# Designing a minibinder against a DUF5615 domain

How can a small helical protein grip a surface where aromatic and aliphatic side chains lie among charges of both signs? It must cover the greasy parts while leaving nearby polar groups with partners or water. This is the problem posed by a DUF5615 domain-containing protein from Chloroflexota.

Target sequence: MKEEDNKTPPKLLLDEHIWLYLAKLLREQGFDVTHVNEVDLVATPDNKIMEYAISKKMAVVTFNIKDYIPLAIQYVEDGKEHYGVVVSKELSRGELQKRVIKLLKNVTAEELMNSVRYL

Starting binder, 92 residues: MSLFERYKKMALSVLDDIIKNAKSLSLVETAELWDQIEEIIDELAKKDPEKAKQLQRIIGERYLNADVEEPEYSEEEREEYREYRRRRRRRQ

This is the structural model for those sequences.
């Protein structure tokens, strides 16, 4: 186990309802953030988005609480790992930016692993 | 005034309205103002992609430094926002 990796910010995959330019803005600030539009996952079922995120060691960030919380629970019940699910009710783009940056600065990738968090 | 400075002035004017009025704006009203900022950035990006990236960074940093507190939006306001997004074609 590498002690330095405990402080690594999570990698994020933003779902299609989140502001596309947020990913570009956060990458300019040095964070590892991808939007589903950038990897051709728009209109993709949530389970496939989750599989993609896992393959890239990314947490999913979404406004779709209704679908993603049960999906995350199913992963735990199946004994399967994921790299985090971050949910929120709809926020303005500015507030979303503020909360995602706060997450990136205050929560490590290891802390987010296998968890569900509200922004 | 340079092309970049004209775009920056327009975007920051809108951003400052968001910051000043954050507690009284509805979720849809706030979204409309952010959409205006996004349109300004996209038009700049067609002419100068590197300056558009610079402007995005300036806007982001200014909003963060303002430490804005948004109100708790009601479910009615959130539903109005979802309807607003359905009617409006998303920017890429």
């Amino acid at each position: 186990m590498k002690e330095e990796d405990n402080k690594t910010p999570p990698k994020l995959l933003l779902d299609e309802h989140i502001w596309l330019y947020l990913a570009k803005l956060l990458r300019e600030q040095g964070f590892d953030v991808t939007h589903v539009n950038e990897v051709d996952l728009v209109a993709t079922p949530d389970n496939k988005i989750m599989e993609y995120a896992i393959s890239k060691k990314m947490a999913v960030v979404t406004f779709n609480i209704k679908d993603y919380i049960p999906l995350a629970i199913q992963y735990v019940e199946d004994g399967k790992e994921h790299y985090g699910v971050v949910v929120s009710k709809e926020l303005s783009r500015g507030e979303l930016q503020k909360r995602v940056i706060k997450l990136l600065k205050n929560v490590t990738a290891e802390e987010l692993m296998n968890s569900v968090r509200y922004l | 005034m340079s092309l970049f400075e004209r775009y920056k002035k327009m975007a920051l004017s809108v951003l400052d309205d968001i910051i000043k009025n954050a507690k009284s704006l509805s979720l849809v009203e706030t979204a409309e103002l952010w959409d205006q900022i996004e349109e300004i950035i996209d038009e700049l990006a067609k002419k100068d992609p590197e300056k558009a990236k610079q402007l995005q960074r300036i806007i982001g940093e200014r909003y963060l430094n303002a430490d804005v507190e948004e109100p708790e939006y009601s479910e009615e306001e959130r539903e109005e926002y979802r309807e607003y997004r359905r009617r409006r074609r998303r920017r890429q």

All structures and binding effects here are model predictions, so experiments might show something different. Each round mutates the reference, the best binder so far, and mutations are kept only when their variant takes over that role.

## Round 1

Problem: What does Ala45Glu, in helix 2, do to the starting design?

Solution: It performs about the same in silico, so the reference stays. Neither alanine nor glutamate holds a steady target contact here. Nearby, binder Asp42 loses its hydrogen bond to target Tyr21 while binder Gln56 gains one.

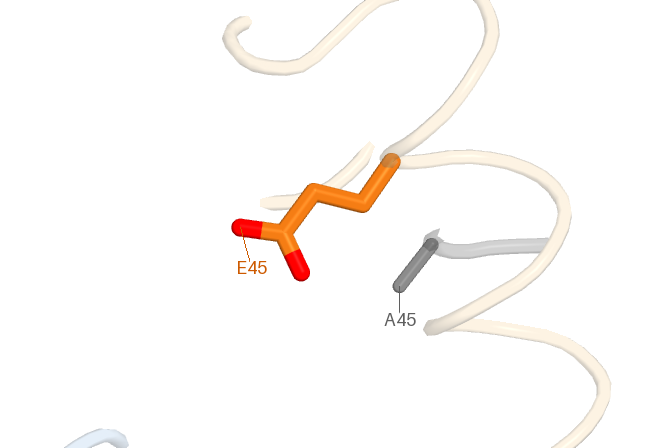
Ala45Glu is shown with the old side chain gray and the new one orange, and no target residue, otherwise blue, is close enough to draw. These views use one predicted model apiece and draw its polar contacts as dashes; some don't hold up in repeat predictions, and the text doesn't count them.

## Round 2

Problem: How do Tyr63Arg in helix 3 and Glu70Asp in the following loop fare?

Solution: The pair underperforms badly in silico, with no reliable placement on the target. Tyr63 had covered target Gly94 and hydrogen-bonded to the Glu95 backbone, while Glu70 had hydrogen-bonded to target Ser92. Losing the flat ring or shortening the acid could each be responsible.

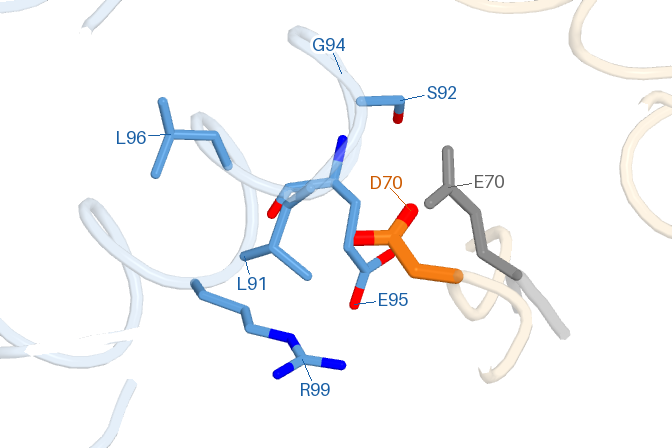
Glu70Asp is overlaid on the earlier pose near target Ser92 and Glu95.

## Round 3

Problem: What follows from Glu38Asn in helix 2 and Arg90Met in helix 4?

Solution: This variant underperforms in silico, and its pose is uncertain. Glu38 had hydrogen-bonded to target Trp19, packed against Tyr21 and formed a salt bridge with Arg93. Neutral asparagine cannot supply that charge pairing, making it the likelier cause, since binder Arg90 had no steady contact.

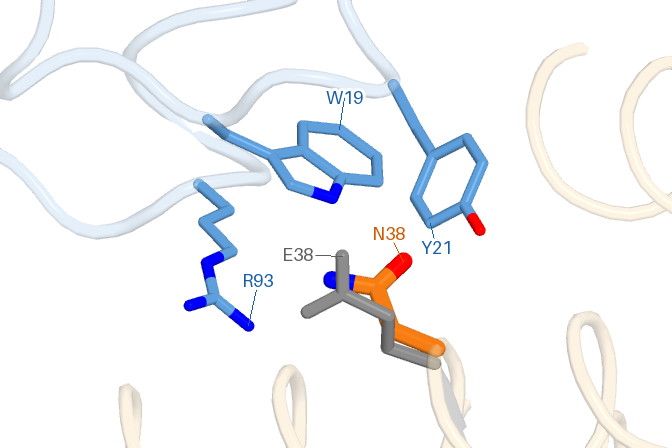
Glu38Asn is overlaid on the earlier pose beside target Trp19, Tyr21 and Arg93.

## Round 4

Problem: How does the binder respond to Leu33Ser and Asp42Glu in helix 2, with Tyr81Ala in helix 4?

Solution: It underperforms by a wide margin in silico and cannot be docked with confidence. Asp42 had hydrogen-bonded to target Tyr21, and Tyr81 had rested on target Glu90. A longer acid or a missing ring could disturb these contacts. Leu33 had no steady partner on the target, but serine might destabilize the helix.

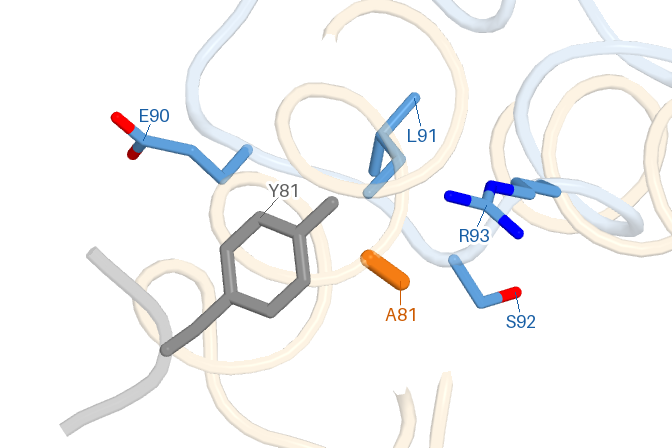
Tyr81Ala is overlaid on the earlier pose near target Glu90 through Arg93.

## Round 5

Problem: What is the effect of Asp67Tyr, in the loop after helix 3?

Solution: The mutation underperforms in silico, leaving the binding mode unresolved. Asp67 had formed a salt bridge with target Lys98. Because tyrosine is the only change, its lack of charge or its added bulk probably explains the loss.

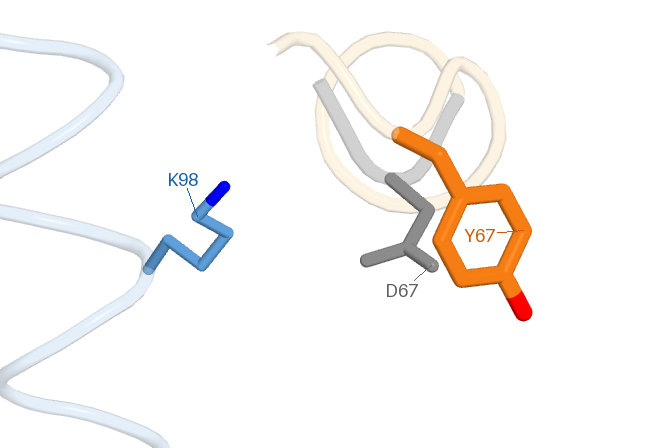
Asp67Tyr is shown with target Lys98.

## Round 6

Problem: How do Gly60Val in helix 3, Val68Leu in the loop and Tyr81Arg in helix 4 perform together?

Solution: In silico they greatly underperform, yielding no trustworthy pose. Gly60 and Val68 had made backbone hydrogen bonds with target Gln97 and Lys98, respectively. Valine may crowd the close approach that glycine allows, but the loss of Tyr81's ring from target Glu90 could also matter.

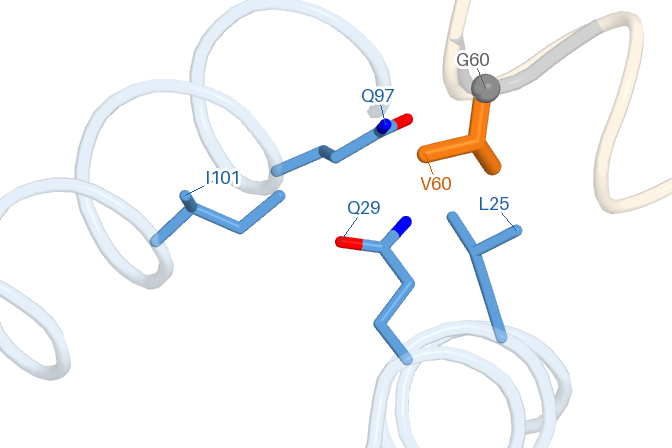
Gly60Val is overlaid on the earlier pose near target Leu25, Gln97 and Ile101.

## Round 7

Problem: What happens with Glu38Met in helix 2, plus Arg82Asp and Arg91Lys in helix 4?

Solution: The variant severely underperforms in silico, and its position on the target is unclear. Methionine cannot replace Glu38's salt bridge to target Arg93, and Asp82 puts a negative charge where arginine had paired with target Glu90. Either could be costly. Binder Arg91 had no lasting contact.

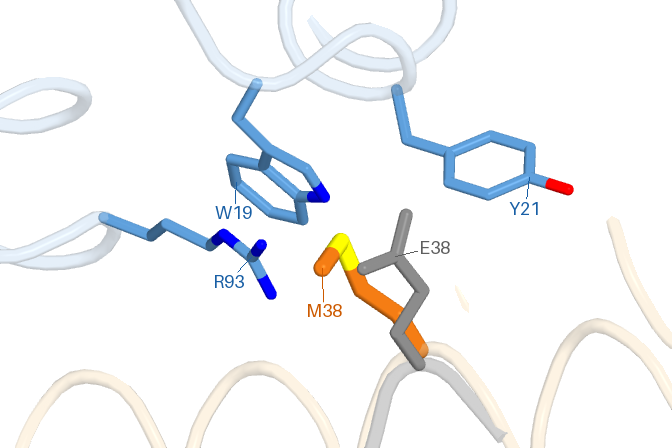
Glu38Met is overlaid on the earlier pose beside target Trp19, Tyr21 and Arg93.

## Round 8

Problem: What comes of Tyr63Phe in helix 3, Glu75Val in helix 4 and Gln92His at the binder's end?

Solution: The trio underperforms heavily in silico, without a dependable pose. Phenylalanine keeps the ring that covered target Gly94 but lacks the hydroxyl for a hydrogen bond to the Glu95 backbone. The other two positions had no steady contacts, yet their share in the loss cannot be separated out.

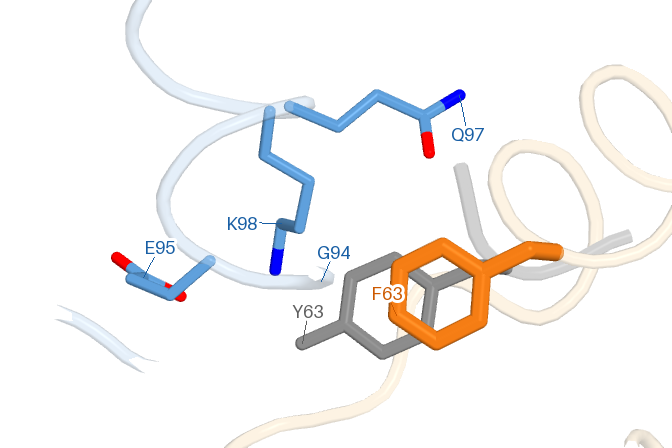
Tyr63Phe is shown near target Gly94, Glu95, Gln97 and Lys98.

## Round 9

Problem: How do Tyr63Thr and Leu64Glu in helix 3 fare alongside Arg82His in helix 4?

Solution: They underperform sharply in silico, and no convincing complex emerges. Threonine offers less surface to target Gly94, and glutamate brings charge where Leu64 had packed against target Lys98 and Ile101. Mostly neutral histidine is a poor substitute in Arg82's salt bridge with target Glu90. All three may contribute.

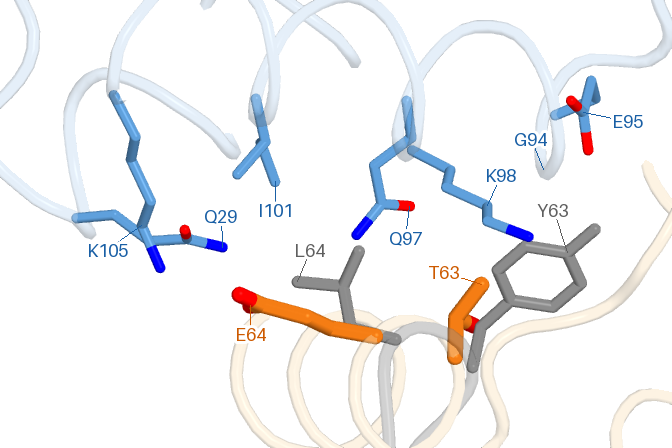
Leu64Glu and Tyr63Thr are overlaid on the earlier pose near target Gly94, Lys98 and Ile101.

## Round 10

Problem: What does Gln56Leu do in helix 3?

Solution: It strongly outperforms the starting design in silico and becomes the reference. Glutamine had touched only target Leu25, whereas leucine packs against Tyr21, Lys24 and Leu25. A nonpolar side chain probably suits this patch of ring, lysine stem and leucine better than an amide does. Elsewhere, the backbone of binder Ala31 gains a hydrogen bond to target Arg93.

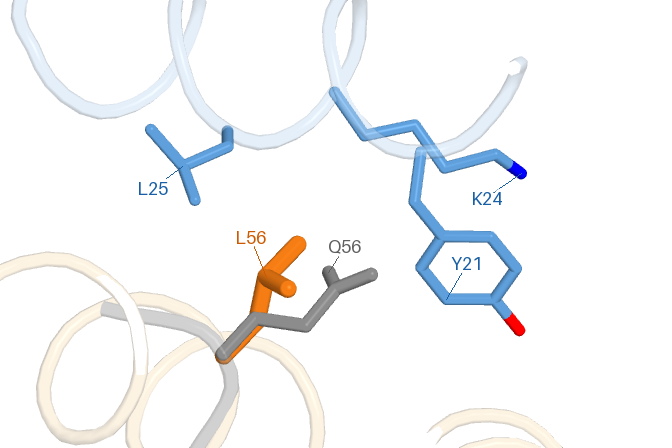
Gln56Leu is shown with target Tyr21, Lys24 and Leu25.

## Round 11

Problem: What results from Leu27Thr in helix 2 and Arg85His in helix 4?

Solution: Together they greatly underperform the reference in silico. The pose shifts, and Thr27 hydrogen-bonds to target Arg93, whereas leucine had packed on Glu90 and Ser92. Position 85 trades target His17 for Leu20, and binder Trp34 leaves target Arg93 and Gly94 for Tyr21. The new contacts apparently do not compensate for the original packing.

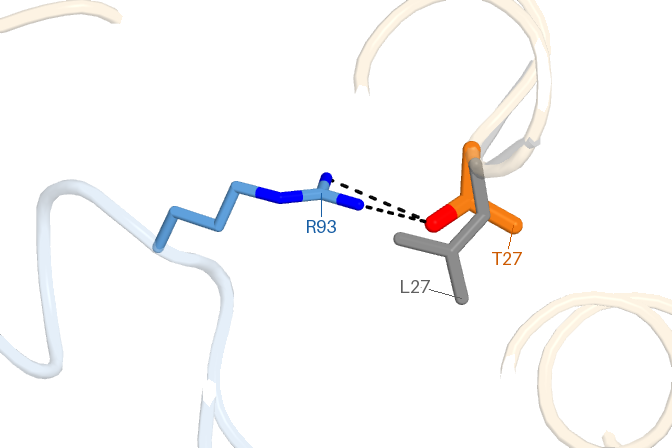
Leu27Thr is shown near target Arg93, with the old binder overlaid on the new pose.

## Round 12

Problem: How do Glu38Asp and Ala45Glu, both in helix 2, compare with the reference?

Solution: The pair outperforms it in silico and is carried forward. Asp38 keeps glutamate's contacts with target Trp19, Tyr21 and Arg93. Glu45, unlike alanine, hydrogen-bonds to target Tyr21 and forms a salt bridge with Lys24. Ala45Glu made no clear difference in round 1, so any benefit from it may depend on Leu56 or Asp38.

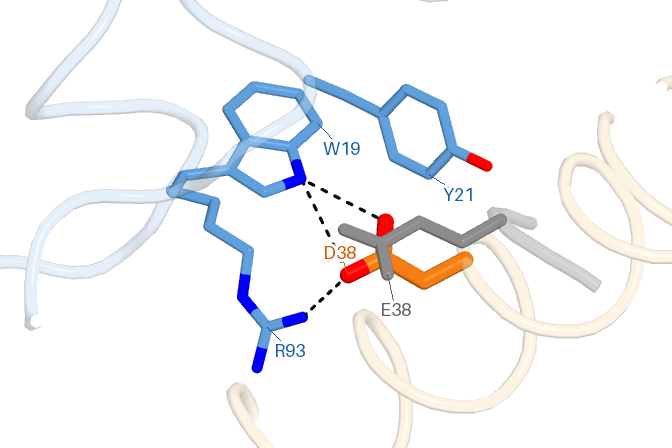
Glu38Asp is shown with target Trp19, Tyr21 and Arg93.

## Round 13

Problem: What is the outcome of Leu27Phe in helix 2, Tyr63Phe in helix 3 and Val68Tyr in the loop?

Solution: This variant outperforms the reference in silico and replaces it. Phe27 extends leucine's contact with target Ser92 to Glu90 and Leu91. Phe63 covers target Gly94 and Glu95, where tyrosine in the reference had packed only on Gly94. Tyr68 retains the backbone hydrogen bond to target Lys98. Broader packing may explain the gain, though no mutation is isolated. Tyr63Phe, also present in round 8, is evidently tolerated here.

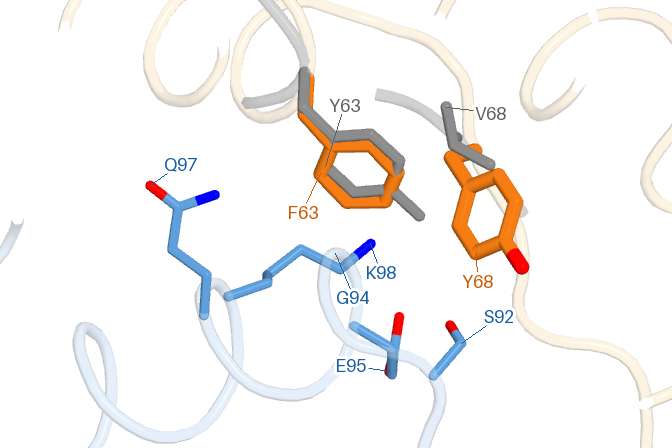
Tyr63Phe and Val68Tyr are shown near target Ser92, Gly94, Glu95 and Lys98.

## Round 14

Problem: What do Ala31Asp and Glu32Lys do in helix 2?

Solution: They roughly match the reference in silico and are not kept. Asp31 preserves alanine's backbone hydrogen bond to target Arg93 and adds a salt bridge, while position 32 still has no steady contact. That arginine already pairs with binder Asp35 and Asp38, so another acid may add little.

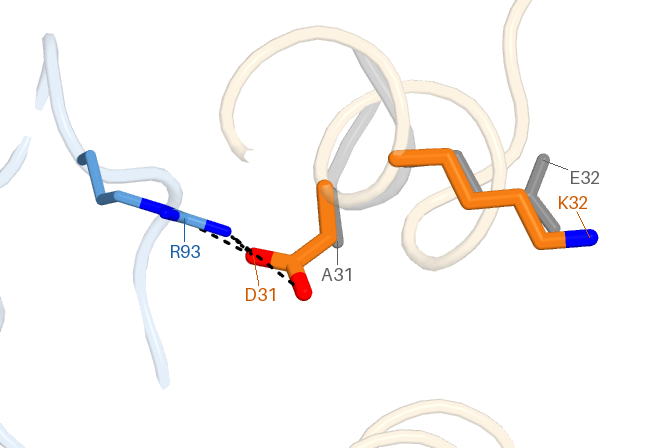
Ala31Asp and Glu32Lys are shown with target Arg93.

## Round 15

Problem: How does Ala31Asp fare with Gln36Arg in helix 2 and Pro49Glu in helix 3?

Solution: The result is about level with the reference in silico, so nothing is carried forward. Asp31 again forms a salt bridge with target Arg93, and positions 36 and 49 have no steady contacts before or after. The extra charge pair again brings no net gain.

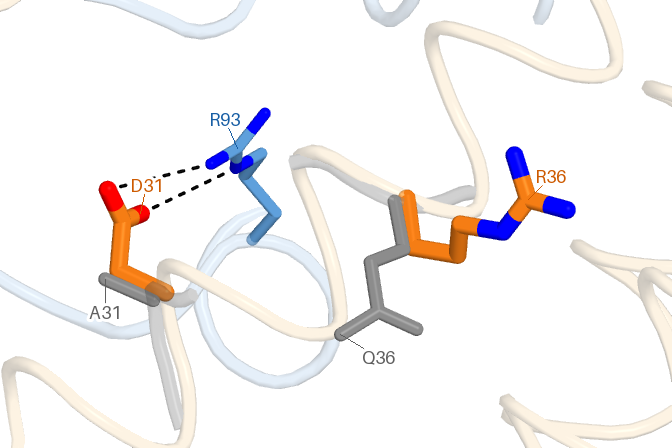
Ala31Asp and Gln36Arg are shown with target Arg93.

## Round 16

Problem: What does Pro49Glu, in helix 3, do alone?

Solution: It underperforms in silico and is dropped. Neither residue steadily touches the target, so the contacts do not explain the loss. Proline may help shape the start of the helix, although the same mutation came with no net cost in round 15.

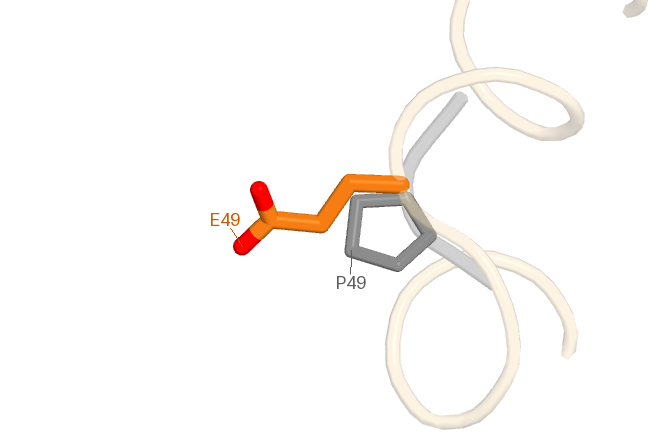
Pro49Glu is shown with no target residue close enough to draw.

## What the target wants

The best design comes from round 13 and carries Leu27Phe, Glu38Asp, Ala45Glu, Gln56Leu, Tyr63Phe and Val68Tyr. It far outperforms the start in silico, with a confidently predicted interface.

Final binder: MSLFERYKKMALSVLDDIIKNAKSLSFVETAELWDQIDEIIDELEKKDPEKAKQLLRIIGERFLNADYEEPEYSEEEREEYREYRRRRRRRQ

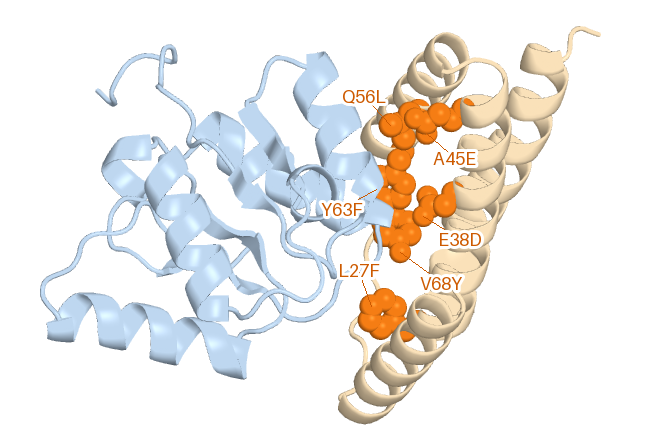
The final complex shows the target in pale blue, the binder in pale orange and the side chains that differ from the start as orange spheres.

The predictions favor nonpolar packing bordered by matched charges. The clearest preference is leucine at binder position 56, against target Tyr21, Lys24 and Leu25. Binder rings at 27, 34 and 63 cover the target stretch from Glu90 to Glu95, and binder Leu64 meets target Lys98 and Ile101.

Among polar contacts, the models favor acids at binder positions 35 and 38 for target Arg93, at 42 and 45 around target Tyr21 and Lys24, and at 67, which pairs with target Lys98 in the starting design. Binder Arg82 and Tyr81 engage target Glu90.

The predictions argue against Asp67Tyr and against Pro49Glu alone. Less certainly, because these changes came in groups, they disfavor neutralizing position 38, enlarging Gly60, removing the ring at 63 or 81, replacing Arg82, or making 27 or 64 polar. A further acid facing target Arg93 shows no predicted benefit.